The target is an SH3 domain-containing protein from Sphingomonas, or possibly one domain of it: MPIDLRVDAVRGDLADVDLADRVFAPHYAKACAFNVIATTELRAAPSAEAETMVSLNPGEQFDLLDISGGWGWGRSAGAVGYVVSNAIEPL

The starting design is a minibinder of 78 residues: MSKKEFEERYKILKEYTKNMTDEEIIEHFYYLADQAKGSKGDPEAHDKLRKNLYLLFLLLQKKGLADKEMFEKVMANQ

Backbone model:
């Protein structure tokens, strides 16, 4: 199956290690389960101005792949994107 | 890994590395080796990363940049 960047966690510098049999990347990460603790948005880029892909509510799971600069990158609600880091905590 | 799967993944690797310098490919090999070593607690990820490491070794070997001794030394540090 071709890679679909909306649902497959692949970006220019990093990919989900579970995809290592389908893509090569400079780095791989293992997703870590986090819990959404405040209403927030899954965004297309690490910016408060970025397009909202889907809204997330407390209690939803966020599978975190990378966290930097106040943003978590990962998968939630069937999509891949960025969430503000203070809206999530480890499960 | 089937012959068909190997050929497809190797083709993807060649495309991935086509604009990299030899030095960049070698650096990537050692970085991947370190990441594979750190993945021992996840058997599925470990297997995938070790297979990628083997494919990258074969690419380097075809370029005259690696040999069996280099690869065996890296794999012994797993």
């Amino acid at each position: 199956m071709p890679i679909d960047l909306r649902v497959d966690a692949v970006r220019g510098d990093l990919a989900d290690v579970d995809l290592a049999d389908r893509v090569f990347a400079p780095h791989y990460a293992k997703a870590c389960a986090f819990n959404v603790i405040a209403t927030t948005e899954l965004r297309a880029a690490p910016s408060a101005e970025a397009e909202t892909m889907v809204s997330l509510n407390p209690g939803e799971q966020f599978d975190l792949l990378d966290i930097s600069g106040g943003w978590g990158w990962g998968r939630s609600a069937g999509a891949v994107g960025y969430v503000v880091s203070n809206a999530i905590e480890p499960l | 890994m089937s012959k068909k799967e190997f050929e497809e993944r190797y083709k993807i690797l060649k495309e991935y590395t086509k604009n990299m310098t030899d030095e960049e490919i070698i650096e990537h090999f050692y970085y991947l080796a370190d990441q594979a070593k750190g993945s021992k607690g996840d058997p599925e990820a470990h297997d995938k990363l070790r297979k990628n490491l083997y494919l990258l070794f074969l690419l380097l070997q075809k370029k005259g940049l690696a040999d069996k001794e280099m690869f065996e030394k890296v794999m012994a540090n797993q």

The site on the target combines helical V17, D18 and A20, strand residues H27 and Y28, and loop residues D21, V23, F24, A25, P26 and K30. The binder meets it with three helices and a loop. All structures and binding effects here are model predictions, so experiments might show something different. Each mutant is made from, and compared with, the best design so far, called the working design.

## L49I

L49, on the binder's third helix, rests against the target's V17 and Y28. True or false: L49I is predicted to boost affinity for the target.

False; predicted affinity falls sharply, and L49 stays. Isoleucine still touches V17 but no longer reaches the target's Y28. It is as large and oily as leucine but branches closer to the backbone, so shape probably matters here as well as hydrophobicity.

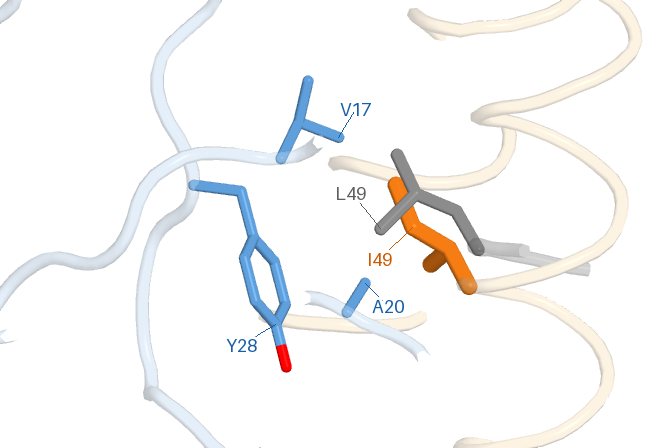
L49I beside the target's V17, A20 and Y28, with the old side chain in gray, the new one in orange and target residues in blue. Throughout, dashed lines are the polar contacts of just the one model drawn; some don't hold up in repeat predictions, and the text doesn't count them.

## R9F

R9, on the binder's first helix, lies against the target's D21. Does R9F loosen the binder's modelled hold?

Yes, the predicted hold is reduced, and R9 stays. Phenylalanine touches more of the target, spanning D21, R22, V23 and F24, and the binder's K48 and L49 pick up contacts too. But K48 loses its salt bridge to D21, and the binder's Q35 stops leaning on the target's Y28. Extra surface apparently cannot make up for removing a positive charge beside an aspartate.

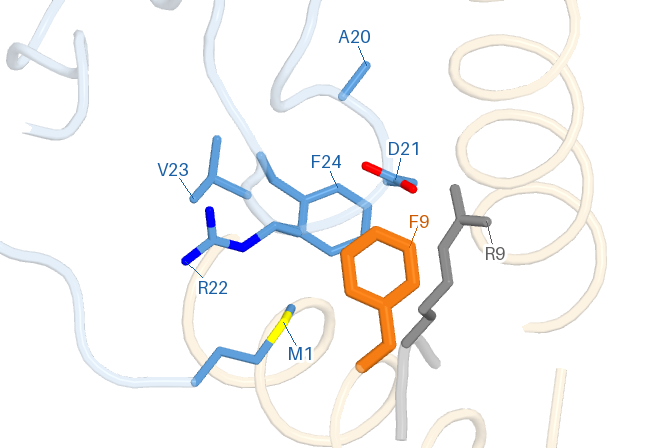
R9F with the target's A20, D21, R22, V23 and F24.

## L49K

L49K puts lysine where the binder's leucine meets the target's V17 and Y28. Is this mutant likely to gain or lose predicted affinity?

It is likely to lose a great deal, and it is set aside. The binder can no longer be placed on the target with confidence, so there are no reliable contacts to read. A charge is probably costly to bury against valine and an aromatic ring.

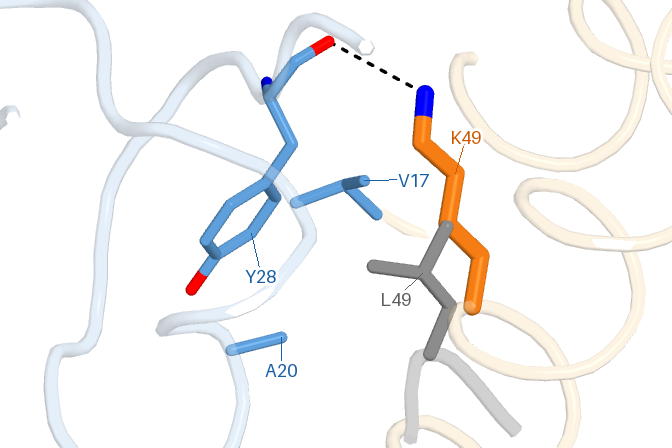
L49K with the target's V17, A20 and Y28.

## L55Y

L55, on the binder's third helix, only grazes the target's F24. True or false: L55Y would raise the computed affinity.

False; computed affinity drops steeply, so the leucine remains. The mutant's position on the target is uncertain. Tyrosine may be too bulky for this spot, though no contacts are available to confirm that. A light contact need not mean there is room to grow.

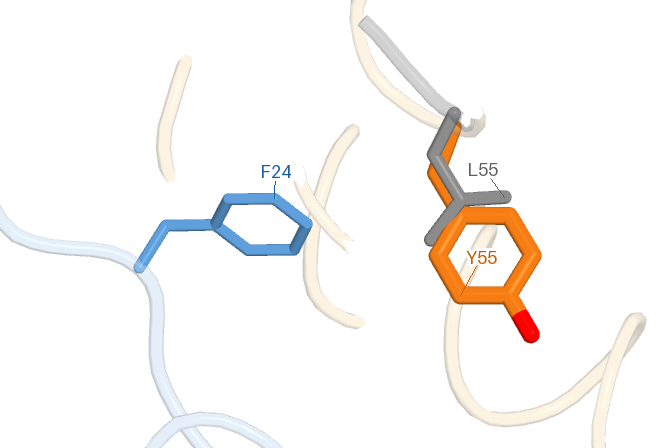
L55Y with the target's F24.

## R9H

R9H replaces the binder's arginine next to the target's D21 with histidine. Would you expect it to reduce the predicted hold?

It does, by a wide margin, and R9 is kept. Histidine forms a hydrogen bond to the backbone of the target's A20 and touches D21, R22 and F24. Like phenylalanine, it adds contacts while giving up arginine's length and dependable charge, which may be what this position needs. The contacts do not explain why it fares worse than phenylalanine.

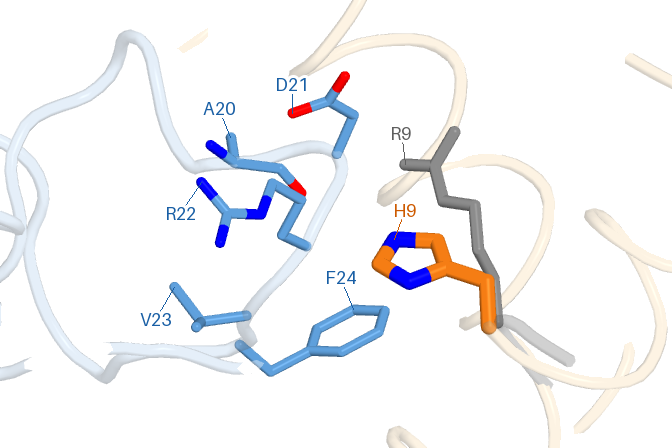
R9H with the target's A20, D21, R22, V23 and F24.

## Y31H

Y31, on the binder's second helix, lies against the target's H27 and forms a hydrogen bond with it. Should Y31H gain or lose affinity in the model?

It gains predicted affinity and becomes the working design. Histidine keeps both interactions with H27 and adds a hydrogen bond to the backbone of the target's P26, although the binder's Q35 stops leaning on the target's Y28. A shorter polar side chain may simply fit better while still bonding to H27.

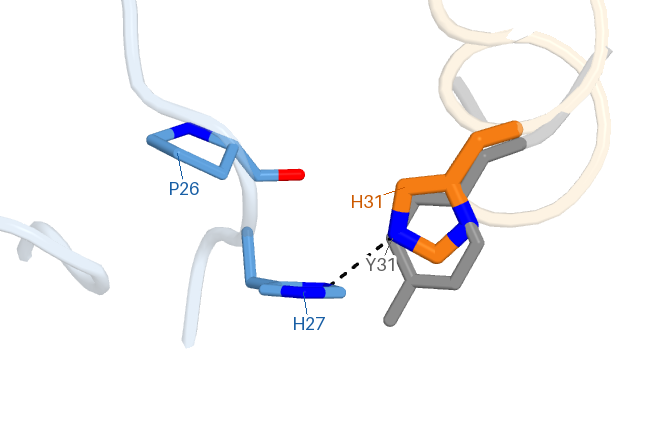
Y31H with the target's P26 and H27.

## H28Y

The binder's H28, also on the second helix, touches the target's P26. True or false: H28Y improves predicted affinity.

True; predicted affinity goes up, and H28Y joins Y31H in the working design. The tyrosine settles against the target's A25 and forms a hydrogen bond to its backbone. Its longer reach likely lets it cover a small nonpolar residue and satisfy a backbone group at once.

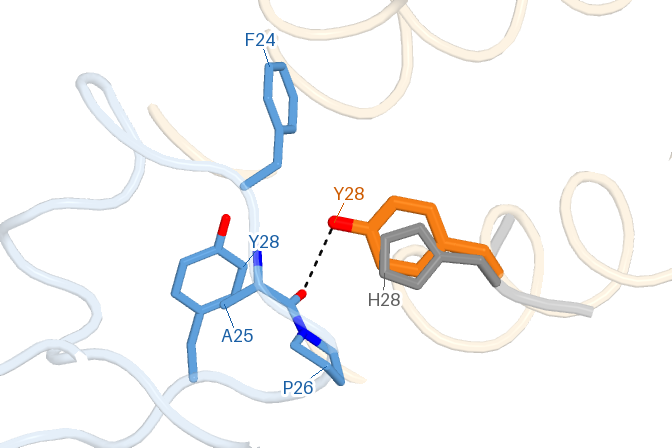
H28Y with the target's F24, A25, P26 and Y28.

## L49N

L49N swaps the binder's leucine, still against the target's V17 and Y28, for asparagine. Is the modelled hold any weaker?

Yes, the modelled hold is far weaker, and L49 stays. As with lysine, no trustworthy binding arrangement emerges. Asparagine branches where leucine does but ends in a polar amide. Together, the substitutions suggest that this position needs both leucine's shape and its oily character.

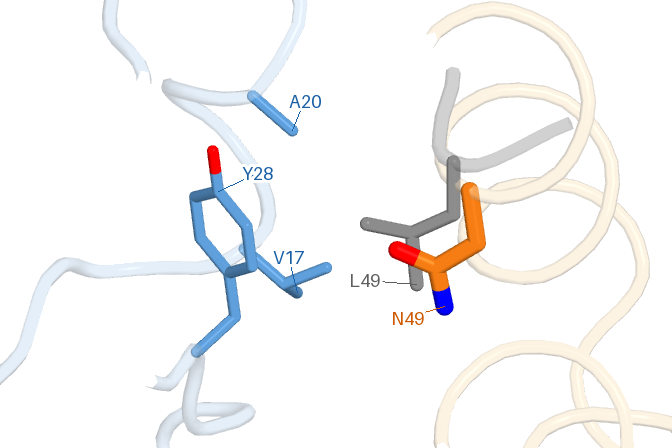
L49N with the target's V17, A20 and Y28.

## Y16N

In the working design, Y16 on the first helix covers the target's F24 and A25. Which way is Y16N likely to move predicted affinity?

Predicted affinity goes down a long way, so Y16 is retained. Asparagine hardly reaches F24 and loses A25. The binder's R9 and L55 now contact F24, but they apparently cannot replace a broad aromatic face on this nonpolar stretch.

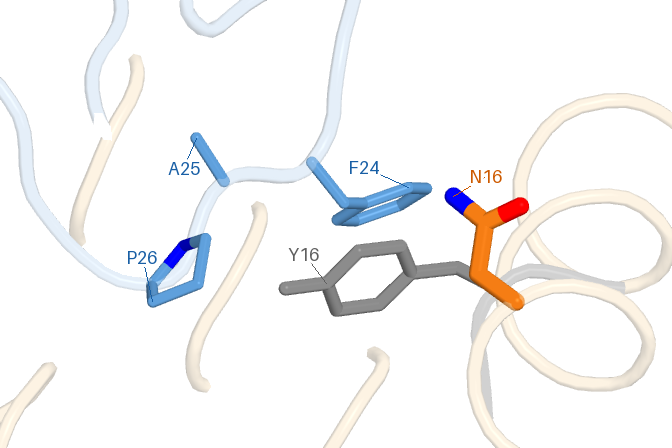
Y16N with the target's F24, A25 and P26.

## K48R

The binder's K48, on the third helix, forms a salt bridge with the target's D21, donates a hydrogen bond to the D18 backbone, and touches A20 and D21. True or false: K48R would boost modelled affinity.

False; modelled affinity declines, and the lysine stays. Arginine lies against D18, A20 and D21 but makes neither the salt bridge nor the hydrogen bond. The charge is unchanged, so the likely problem is geometry: lysine's compact tip can serve both partners, while arginine's wide, flat one seems not to.

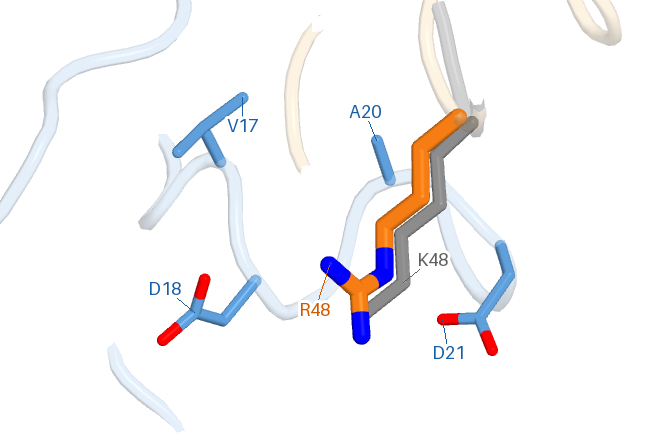
K48R with the target's V17, D18, A20 and D21.

## Y28A

The binder's Y28 rests on the target's A25 and bonds to its backbone. Does Y28A reduce the predicted hold?

Yes, the predicted hold slackens, and the tyrosine is kept. Alanine makes no lasting contact with the target. Its methyl group is presumably too short to reach the loop, and it cannot form a hydrogen bond.

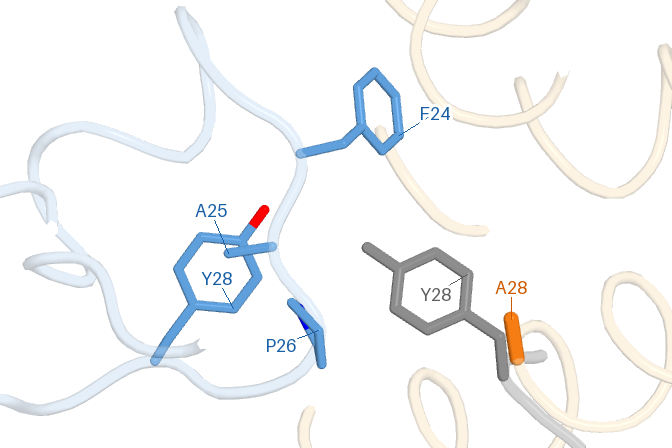
The binder's Y28A with the target's F24, A25, P26 and Y28.

## Y16L

Y16L puts leucine in place of the binder's ring over the target's F24 and A25. Is a gain or a loss of predicted affinity more likely?

The prediction is a large loss, so Y16 stays. Leucine keeps F24 but misses A25. Elsewhere, the binder's R9 and L55 contact F24, and its N52 gains a hydrogen bond to the target's Y28, without rescuing the mutant. Hydrophobicity alone appears insufficient at position 16.

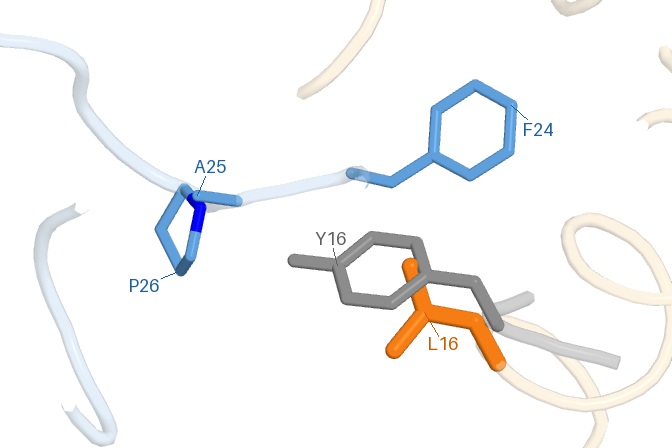
Y16L with the target's F24, A25 and P26.

## A45I

A45, on the binder's third helix, sits against the target's V17. True or false: A45I increases computed affinity.

False; computed affinity is much lower, and A45 remains. Isoleucine touches the same V17 and finds no new partner. The binder's D42 even moves away from the like-charged D18 of the target, which ought to help. The contacts do not explain the loss, but a larger side chain may wedge the helix away from the surface.

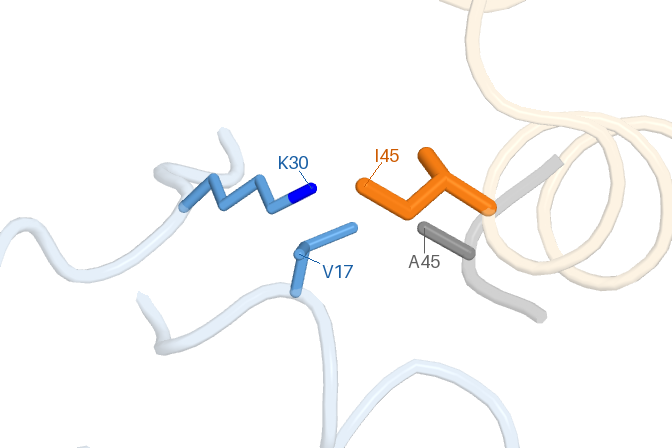
A45I with the target's V17 and K30.

## Y16H

Y16H offers a smaller ring where the binder's tyrosine meets the target's F24 and A25. Does the modelled hold suffer?

Yes, the modelled hold is reduced, though less than with asparagine or leucine, and Y16 is kept. Histidine touches F24, as the binder's R9 now does, but misses A25. All three replacements lose A25, which suggests that a ring helps and that one with tyrosine's reach helps more.

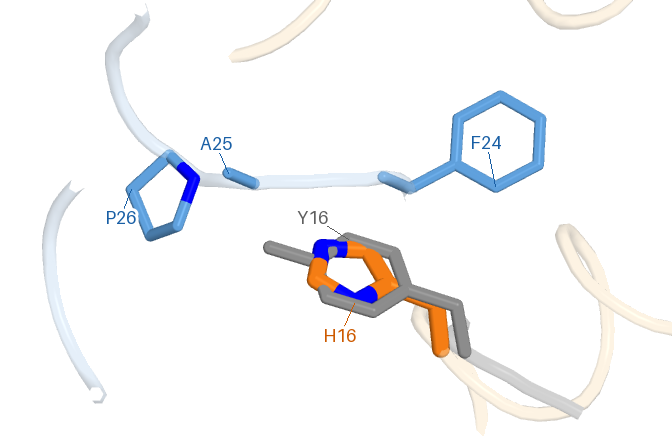
Y16H with the target's F24, A25 and P26.

## H31D

The binder's H31 lies against the target's H27 and forms hydrogen bonds to it and to the P26 backbone. Would H31D gain or lose predicted affinity?

It gains predicted affinity, and D31 enters the working design. Aspartate keeps only the hydrogen bond to H27, so histidine's other contacts appear dispensable. Tyrosine, histidine and aspartate all bond to H27, and the prediction improves as the side chain shrinks. A short acidic group may be an especially good partner for that histidine.

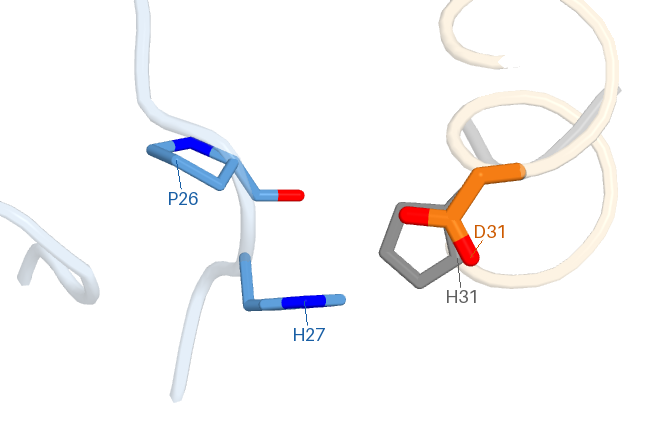
H31D with the target's P26 and H27.

## L13H

L13, on the binder's first helix, presses against the target's F24. True or false: L13H is expected to boost affinity.

False; expected affinity falls heavily, and L13 stays. The model cannot settle on how this mutant sits on the target. A polar ring probably disturbs the oily surface that the binder's I12, L13 and Y16 present to F24.

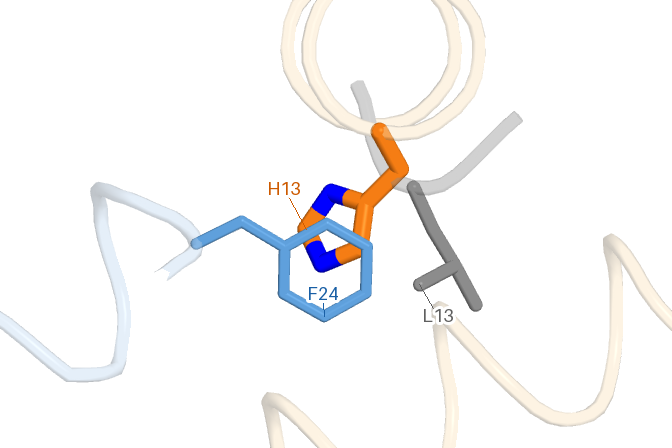
L13H with the target's F24.

## Y28V

In the current working design, the binder's Y28 touches the target's A25 and P26 and bonds to the A25 backbone. Does Y28V weaken the predicted hold?

Yes, the predicted hold is greatly reduced, and the tyrosine remains. Valine, like alanine, is too short to stay in touch with the target. It also suits a helix less well, which might add to the cost, although the two mutants were made from different working designs.

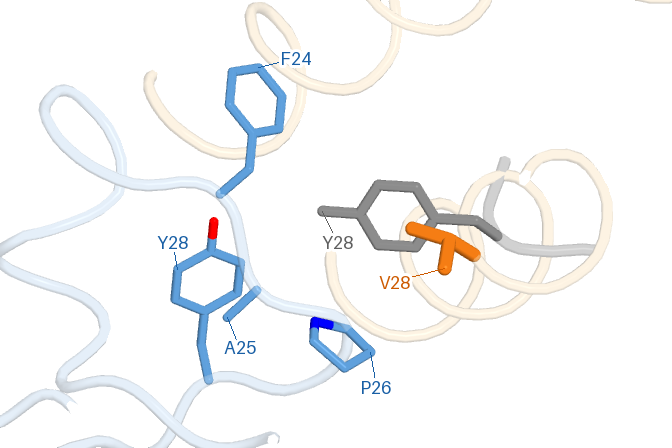
The binder's Y28V with the target's F24, A25, P26 and Y28.

## The resulting design

The best design carries H28Y and Y31D, the latter reached by way of histidine. It is predicted to bind far better than the start, with a confidently modelled interface. Its sequence is: MSKKEFEERYKILKEYTKNMTDEEIIEYFYDLADQAKGSKGDPEAHDKLRKNLYLLFLLLQKKGLADKEMFEKVMANQ

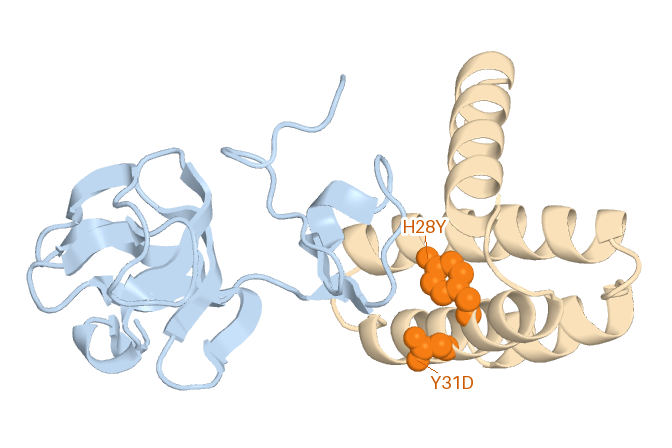
The whole final complex, with the target in pale blue, the binder in pale orange and the side chains that differ from the start as orange spheres.

## What this target wants

The predictions favor nonpolar cover for the target's F24, A25 and P26. The binder's I12, L13 and Y16 gather on F24, with Y16 extending to A25, while a tyrosine at binder position 28 covers A25 and P26 and bonds to the backbone. Against the target's V17, they favor a small alanine at 45 and a leucine at 49 that also reaches the target's Y28.

Among polar contacts, they favor a short aspartate at 31 for the target's H27, lysine at 48 for D21 and the D18 backbone, and arginine at 9 beside D21. The binder's L32, Q35, D42 and N52 also contact the target, D42 through a salt bridge to K30, but their preferences are untested.

The predictions argue against shortening the binder's tyrosines at 16 and 28, putting polar groups at 13 or 49, and adding bulk at 45 or 55. Even conservative swaps such as L49I and K48R can cost predicted affinity, and a side chain that touches more of the target does not necessarily improve the design.